Redesigning a minibinder against a HIT domain-containing protein

The target was a HIT domain-containing protein from the Microgenomates group.

Target sequence: MESCVFCKIAAGSLPAEKVYEDDEMIVIPDKNPAAAIHLLFISKSHGEEFHSVDPGKLARMLGKVREKIAELKMAYRVAMNGMGATLVSNHLHIHLLEKVSADRPV

Starting binder sequence: GNFEDEAALDPSFDIDLETFKFKAKNKYFDFDMKQYSDGSLRFTPKSKSGEMPEKITKRYKEYFLAFSVLFEDYDPVVFHEGDKVYLNLKKN

Predicted complex (target, then binder):
């Protein structure tokens, strides 16, 4: 928790540009973007992964991704890395990117 | 819980929503996506799916329903048959 970068950002102890925030998630630009547009949709709950998140919450997070796609008009790649394929484990996050090759890891 | 078992359950997915090019898999699944002439989309596990715990098959049903939110112009149908989960998106 104290070592989790997403926990620190959600708590406000590590600065980030929060382009959206509600009681379940924050949305920030990726610090190491893989495209000109690269947003992270980050759960406010540490310990959540795909296998443990409430499906209703997952649907709400994906709904926000869809809203941002409509707003940005050029961001069409959506990715979520499973446990073991992500740099930040135990903290659910979804990537939204401007179209780049699927071979570019996120 | 067994952390390795939990990691085996979490899929990665990566989809281009403009072209519907799609990669999704975990340890047990690899998914094909096919676009039909009527505009429908189908996400089907490949025949090479491994044995999957029953609770995960049920959870993948919920996962696919949540995932269908990304496809605004489609009506989802989600079901499973044994250890395989299917998502059909019928264009509305």
């Amino acid at each position: 928790m104290e070592s989790c970068v997403f926990c620190k950002i959600a708590a406000g102890s590590l600065p980030a540009e929060k382009v959206y925030e509600d009681d379940e998630m924050i949305v920030i630009p990726d610090k190491n973007p893989a495209a000109a547009i690269h947003l992270l949709f980050i759960s406010k709950s540490h310990g959540e992964e795909f296998h443990s998140v409430d499906p209703g919450k997952l649907a709400r997070m994906l709904g926000k991704v869809r809203e941002k796609i409509a707003e940005l008009k050029m961001a069409y790649r959506v990715a979520m890395n499973g446990m073991g394929a992500t740099l930040v484990s135990n903290h659910l996050h979804i990537h939204l990117l401007e179209k780049v090759s699927a071979d570019r890891p996120v | 819980g067994n952390f390795e078992d939990e990691a085996a359950l979490d899929p990665s997915f990566d989809i281009d929503l403009e072209t519907f090019k799609f990669k999704a898999k975990n340890k047990y699944f690899d998914f094909d996506m096919k676009q039909y002439s009527d505009g429908s989309l189908r996400f089907t596990p490949k025949s090479k799916s491994g044995e999957m715990p029953e609770k995960i098959t049920k959870r993948y049903k919920e996962y696919f329903l949540a995932f269908s939110v990304l496809f605004e112009d489609y009506d989802p149908v989600v079901f499973h048959e044994g250890d395989k989960v299917y998502l059909n998106l019928k264009k509305n």

Every structure and outcome described here was computed, and none was measured.

The first step changed the binder's Asp14 to Glu, Asp16 to Pro and Leu70 to Tyr, and was a large loss for predicted binding. Leu70 had rested against the target's Leu62, Val65 and Val78, a nonpolar patch that may have had little room for tyrosine. Asp14 had formed a salt bridge with target Arg77, and Asp16 had touched target Lys99. Both lay in the binder's first strand, which proline could have distorted. The starting design remained the parent sequence, the best so far and the basis for the next step.

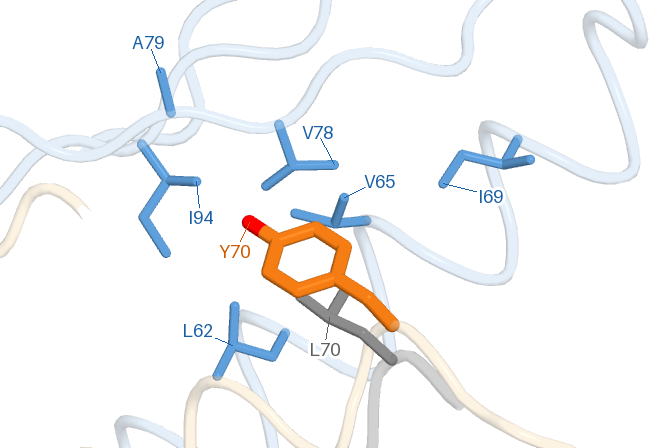
Leu70 to Tyr is overlaid on the parent pose, with the old side chain gray, the new one orange and target residues, including Leu62, Val65 and Val78, blue. The close-ups each come from a single predicted structure, whose polar contacts are dashed; the discussion ignores those that don't recur across predictions.

The second step combined Asp10 to Asn, Phe13 to Trp and Glu18 to Leu: predicted binding went down sharply. Asp10, in a loop, had hydrogen-bonded to target His51, Phe13 had lain along target residues Val78 to Met80, and Glu18 had met target Tyr76. Asparagine removed a negative charge near target Glu49 but may have upset the bonding to His51. The parent sequence was kept.

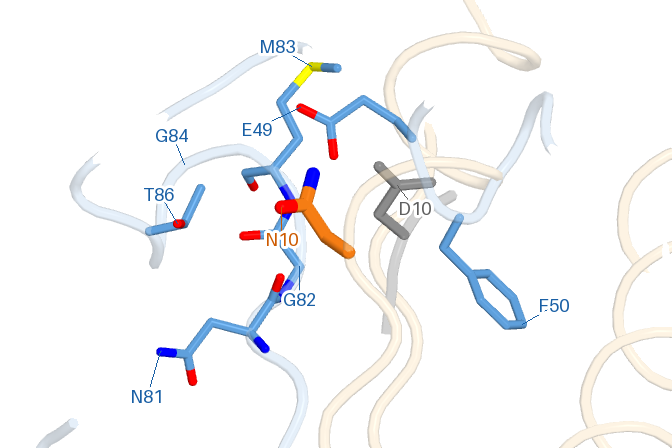
Asp10 to Asn is overlaid near target Glu49, Phe50, Gly82 and Met83.

With Leu9 to Ala, Glu18 to Gln and Arg59 to Tyr, affinity in silico declined steeply relative to the parent sequence, which was retained. Leu9 had only grazed the target, but Arg59 had reached from the binder's helix to hydrogen-bond with the backbone of target Phe50, His51 and Val53. Tyrosine probably could not reproduce that arrangement, although the loop replacements may also have contributed.

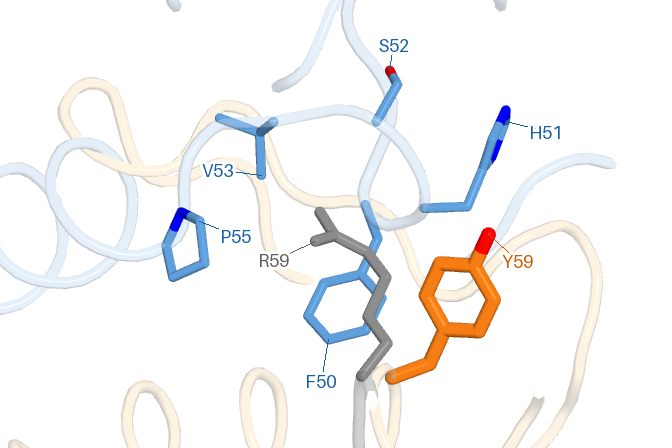
Arg59 to Tyr is overlaid near target Phe50, His51 and Val53.

Once Glu6 to Asp, Ser12 to Thr, Asp16 to Gln and Phe67 to Ile were in the sequence, expected affinity was far lower. The original residues had contacted the target at His51, Asn81, Lys99 and, faintly, Leu62, respectively. These contacts did not explain so large an effect from fairly mild replacements, and the variant was discarded.

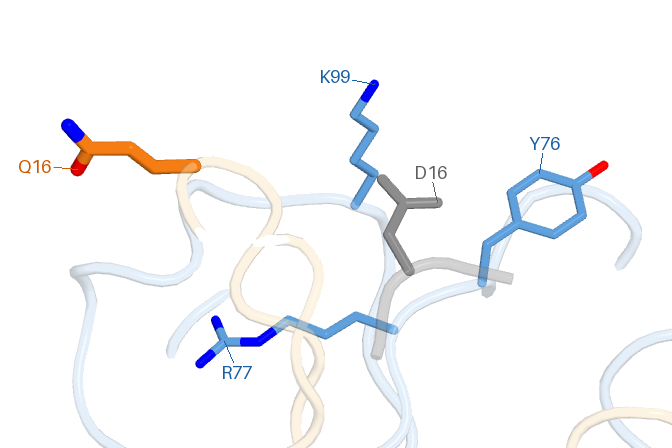
Asp16 to Gln is overlaid near target Tyr76, Arg77 and Lys99.

The fifth step, Glu6 to Gln, Ile15 to Trp and Asp16 to Glu, was a heavy loss for modelled binding and was not kept. Ile15 had both packed against target Val78 and paired with its backbone. Isoleucine suits a strand well, and the much bulkier tryptophan may have disturbed this pairing, though no reliable complex emerged to show it.

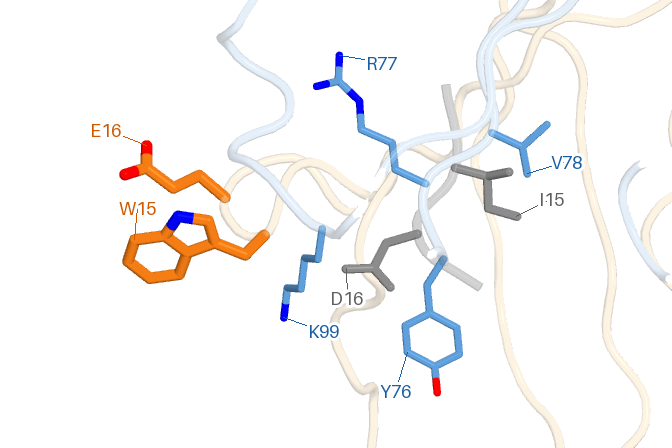
Ile15 to Trp and Asp16 to Glu are overlaid near target Val78 and Lys99.

Next came Asp10 to Asn, Pro11 to Ile, Asp14 to Thr and Glu72 to Leu: computed binding fell a long way, and the parent sequence stood. Pro11 had touched target Phe50, while the acidic residues had faced target His51, Arg77 and Arg66. Removing their charges together may have left the binder poorly matched to those partners.

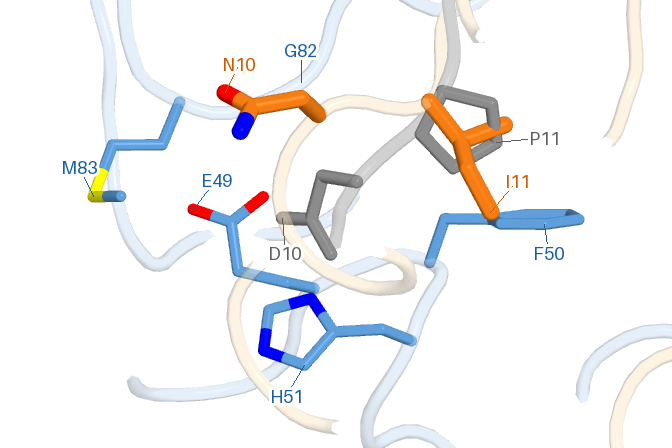
Asp10 to Asn and Pro11 to Ile are shown with target Phe50, His51 and Gly82.

In silico, the variant carrying Asp10 to Asn, Lys23 to Tyr and Tyr60 to Asn had much less affinity than the parent sequence and was dropped. Lys23 had only brushed target Ala102 and Asp103, as Tyr60 had target Phe50. The closely engaged Asp10 was therefore the likelier source of the loss, although the other replacements could have affected the binder's own fold.

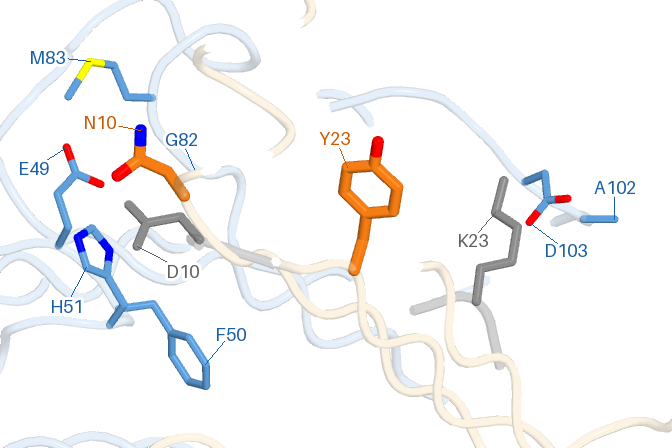
Asp10 to Asn and Lys23 to Tyr are shown with target His51, Met83 and Asp103.

After Pro11 to Trp, Ser12 to Val and Ile15 to Thr were introduced, predicted affinity was much lower. Pro11 and Ser12 had each hydrogen-bonded to the backbone of target Gly82. Valine lacks serine's hydroxyl, and threonine offered less nonpolar surface to target Val78. Either change, or the bulk of tryptophan, could have mattered, and none was carried forward.

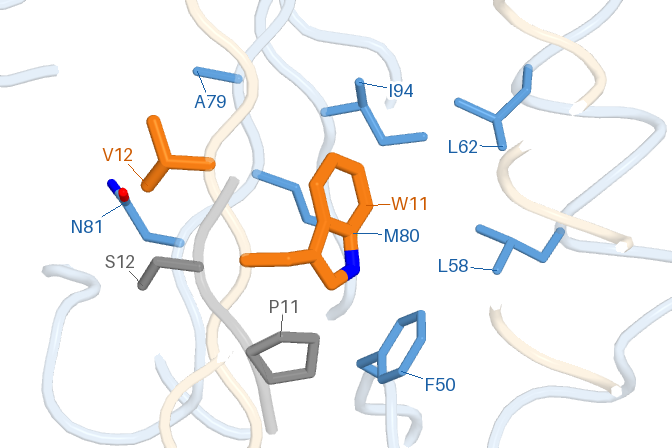
Pro11 to Trp and Ser12 to Val are overlaid near target Phe50, Met80 and Asn81.

The ninth step, Ala7 to Gly, Leu17 to Phe and Glu72 to Asp, was a severe loss for predicted binding. These loop residues had leaned on target Met83, Val78 and Arg66, respectively, and Leu17 had also paired with the backbone of target Tyr76. Added flexibility or altered side-chain size may have spoiled the fit. The parent sequence was unchanged.

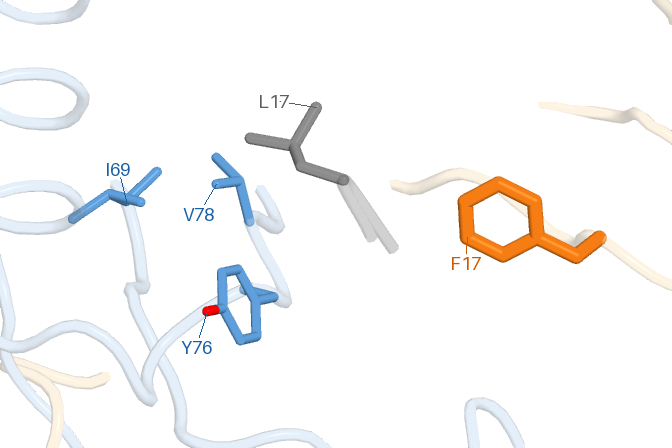
Leu17 to Phe is overlaid near target Ile69, Tyr76 and Val78.

The tenth step brought together Glu6 to Pro, Phe13 to Trp and Glu72 to Pro: predicted binding went up. Trp13 kept phenylalanine's contacts with target Val78, Ala79 and Met80, including the backbone hydrogen bond to Met80. Pro6 lay against target Met83, whereas Glu6 had bonded to His51, and Pro72 stayed beside target Arg66. Elsewhere, Asp10 exchanged its packing against target Phe50 for a hydrogen bond to that residue's backbone, and Val69 lost its bond to target Arg66.

The larger ring may have covered the nonpolar surface more fully, and the prolines may have stiffened their loops, but the contributions could not be separated. Trp13 had also been present in the second step, which showed that a losing combination can contain an acceptable replacement. This variant became the parent sequence.

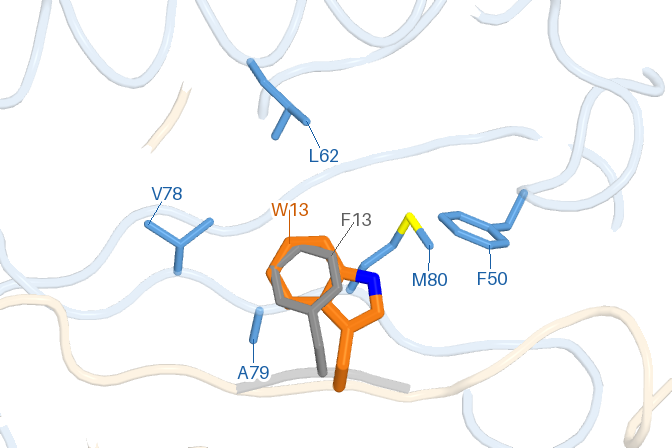
Phe13 to Trp is shown with target Phe50, Leu62, Val78, Ala79 and Met80.

With Pro11 to Thr, Trp13 to Phe and Val69 to Tyr, modelled affinity declined greatly relative to the new parent sequence, which was kept. Val69 had fitted against Ala59 and Leu62 on a target helix, where tyrosine may have been too large. Phenylalanine at position 13 had been workable in the starting design, so its return seemed unlikely to be the whole cause.

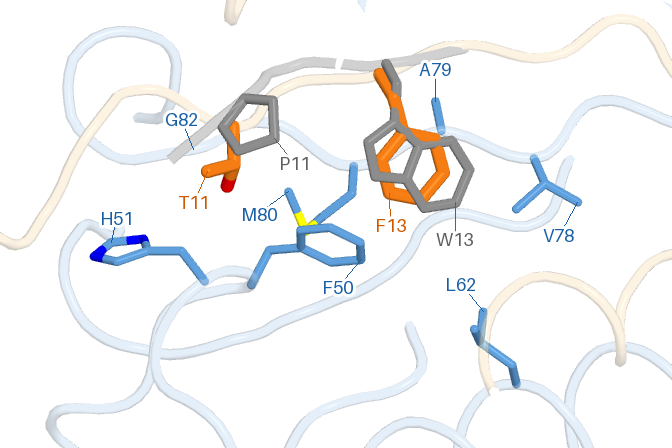
Trp13 to Phe and Pro11 to Thr are shown with target Phe50, Val78 and Met80.

Once Ser12 to Thr, Trp13 to Phe, Asp14 to Ser and Glu18 to Lys were in place, expected affinity was far lower, and the set was rejected. Asp14 and Glu18 had formed salt bridges with target Arg77 and Lys99. Losing these while placing a positive charge near Lys99 and shrinking the ring at position 13 plausibly loosened the first strand's hold.

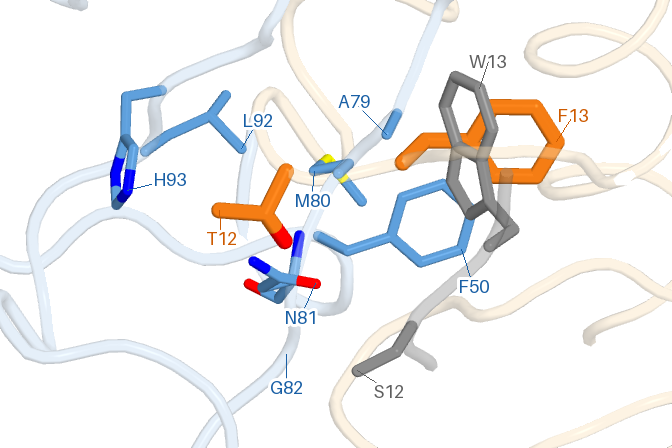
Trp13 to Phe and Ser12 to Thr are overlaid near target Ala79, Met80 and Asn81.

The thirteenth step, Ser12 to Asp, Trp13 to Phe, Ile15 to Leu and Tyr60 to Ile, was a large loss for computed binding. Tyr60 had made little contact, but the others had lined the target from Val78 to Gly82. A new charge beside the Gly82 backbone and reshaped nonpolar side chains may have weakened the pairing. The parent sequence stayed as it was.

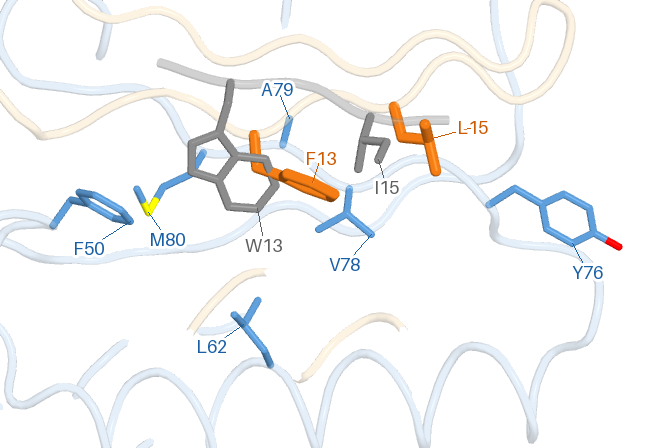
Trp13 to Phe and Ile15 to Leu are overlaid near target Tyr76, Val78 and Met80.

Then came Ser12 to His, Lys23 to Asn and Val69 to Lys: predicted binding dropped steeply, and the variant was set aside. Lys23 had no persistent target contact in the parent sequence. More probably, histidine crowded target Asn81 and Gly82, or the charged Lys69 was ill suited to the target's nonpolar Ala59 and Leu62.

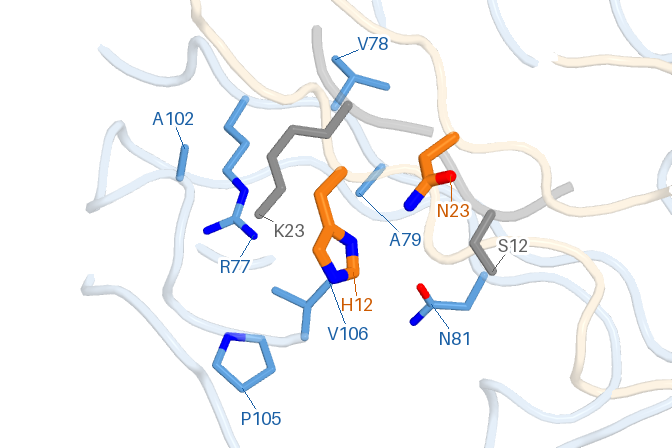
Ser12 to His and Lys23 to Asn are overlaid near target Ala79, Asn81 and Ala102.

In silico, the variant with Ala7 to Leu, Ile15 to Val and Phe29 to Met fell far below the parent sequence in affinity and was not adopted. Ala7 and Phe29 had scarcely reached target Met83 and Phe50, and valine could in principle have kept the backbone bond between position 15 and target Val78. The contacts left this result unexplained.

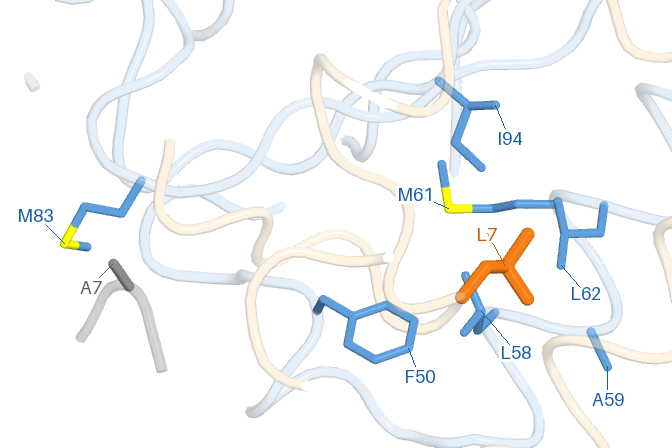
Ala7 to Leu is overlaid in a view that includes target Phe50, Leu62 and Met83.

Once Pro11 to Leu, Ser12 to Thr, Asp14 to Ser and Tyr60 to Trp were in the sequence, predicted affinity was higher. Leu11 still lay against target Phe50 and regained a backbone hydrogen bond with target Gly82 seen in the starting design. Thr12 preserved serine's contacts with target Asn81 and Gly82, Ser14 made a hydrogen bond to target Arg77 in place of the salt bridge, and Trp60 had no lasting contact with the target. Pro6 shifted from target Met83 to His51, Asp10 bonded to the target backbone at Met83 instead of Phe50 and His51, and Lys21 reached target Ala102.

Threonine retains a hydroxyl while favoring strand geometry, and leucine may have let the preceding loop settle differently. No single replacement could be credited, however, and Thr12 and Ser14 had both appeared in the unsuccessful twelfth step. The whole set passed into the parent sequence.

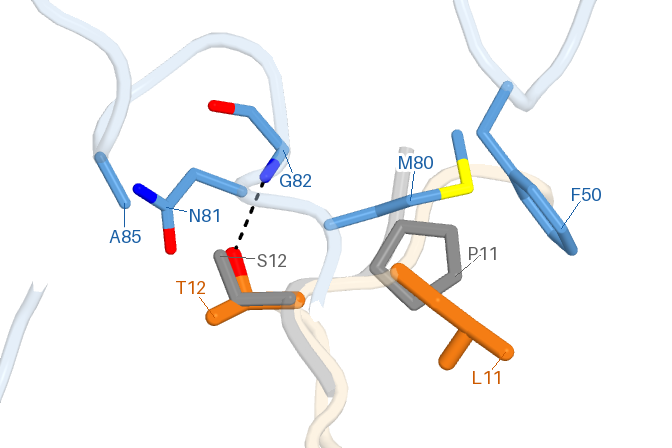
Ser12 to Thr and Pro11 to Leu are shown with target Phe50, Asn81 and Gly82.

The seventeenth step, Leu9 to Phe, Leu11 to Phe, Arg59 to Leu and Ala66 to Ile, was a loss for predicted binding. The new phenylalanines kept the contacts of the leucines, Ile66 added target Pro55 to its neighbors, and Trp13 and Phe67 gained packing against target Phe50. Leu59, however, lost arginine's hydrogen bond to the backbone of target His51, Pro6 and Asp10 no longer packed against that histidine, and Lys21 lost its packing with target Ala102. The added nonpolar contact apparently did not compensate, and the parent sequence was kept.

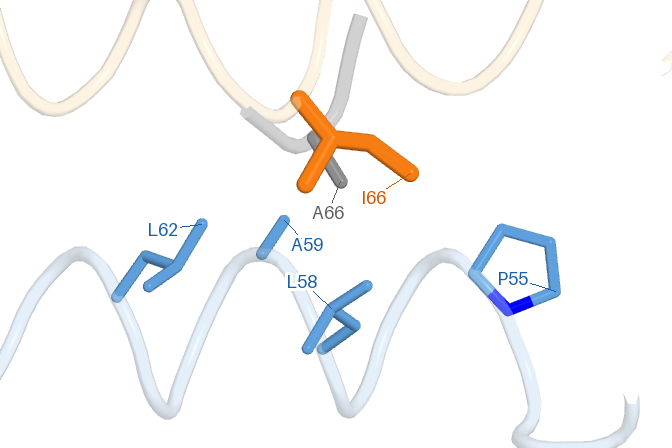
Ala66 to Ile is shown with target Pro55, Leu58, Ala59 and Leu62.

The best design overall was thus that of the sixteenth step, which differed from the start by Pro6, Leu11, Thr12, Trp13, Ser14, Trp60 and Pro72.

Final binder sequence: GNFEDPAALDLTWSIDLETFKFKAKNKYFDFDMKQYSDGSLRFTPKSKSGEMPEKITKRWKEYFLAFSVLFPDYDPVVFHEGDKVYLNLKKN

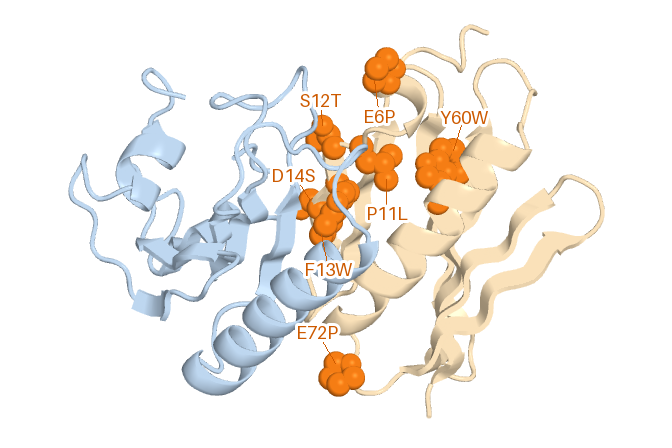
The final complex is shown with the target pale blue, the binder pale orange and the side chains that differ from the start as orange spheres.

The predictions favored a binder whose residues 11, 13, 15 and 17 paired backbone to backbone with target Gly82, Met80, Val78 and Tyr76. Along this stretch, the preferred design had a nonpolar leucine at 11, small hydroxyl-bearing residues at 12 and 14, a large aromatic ring at 13 and isoleucine at 15. On the binder's helix, Tyr63 met target Phe50 and Val53, while the aliphatic Ala66, Val69 and Leu70 covered the target helix from Leu58 to Val65. Charged residues completed the interface, with Asp10 and Arg59 beside target His51, and Lys21 and Lys23 forming salt bridges with target Asp103.

The predictions disfavored variants that replaced Asp10 with asparagine, gave up Ile15 or Arg59, removed the hydroxyl at 12, reversed the charge at 18, or placed tyrosine or lysine at 69 or tyrosine at 70. Because every step combined several replacements, each of these cautions was an inference about a position, and none had been tested alone.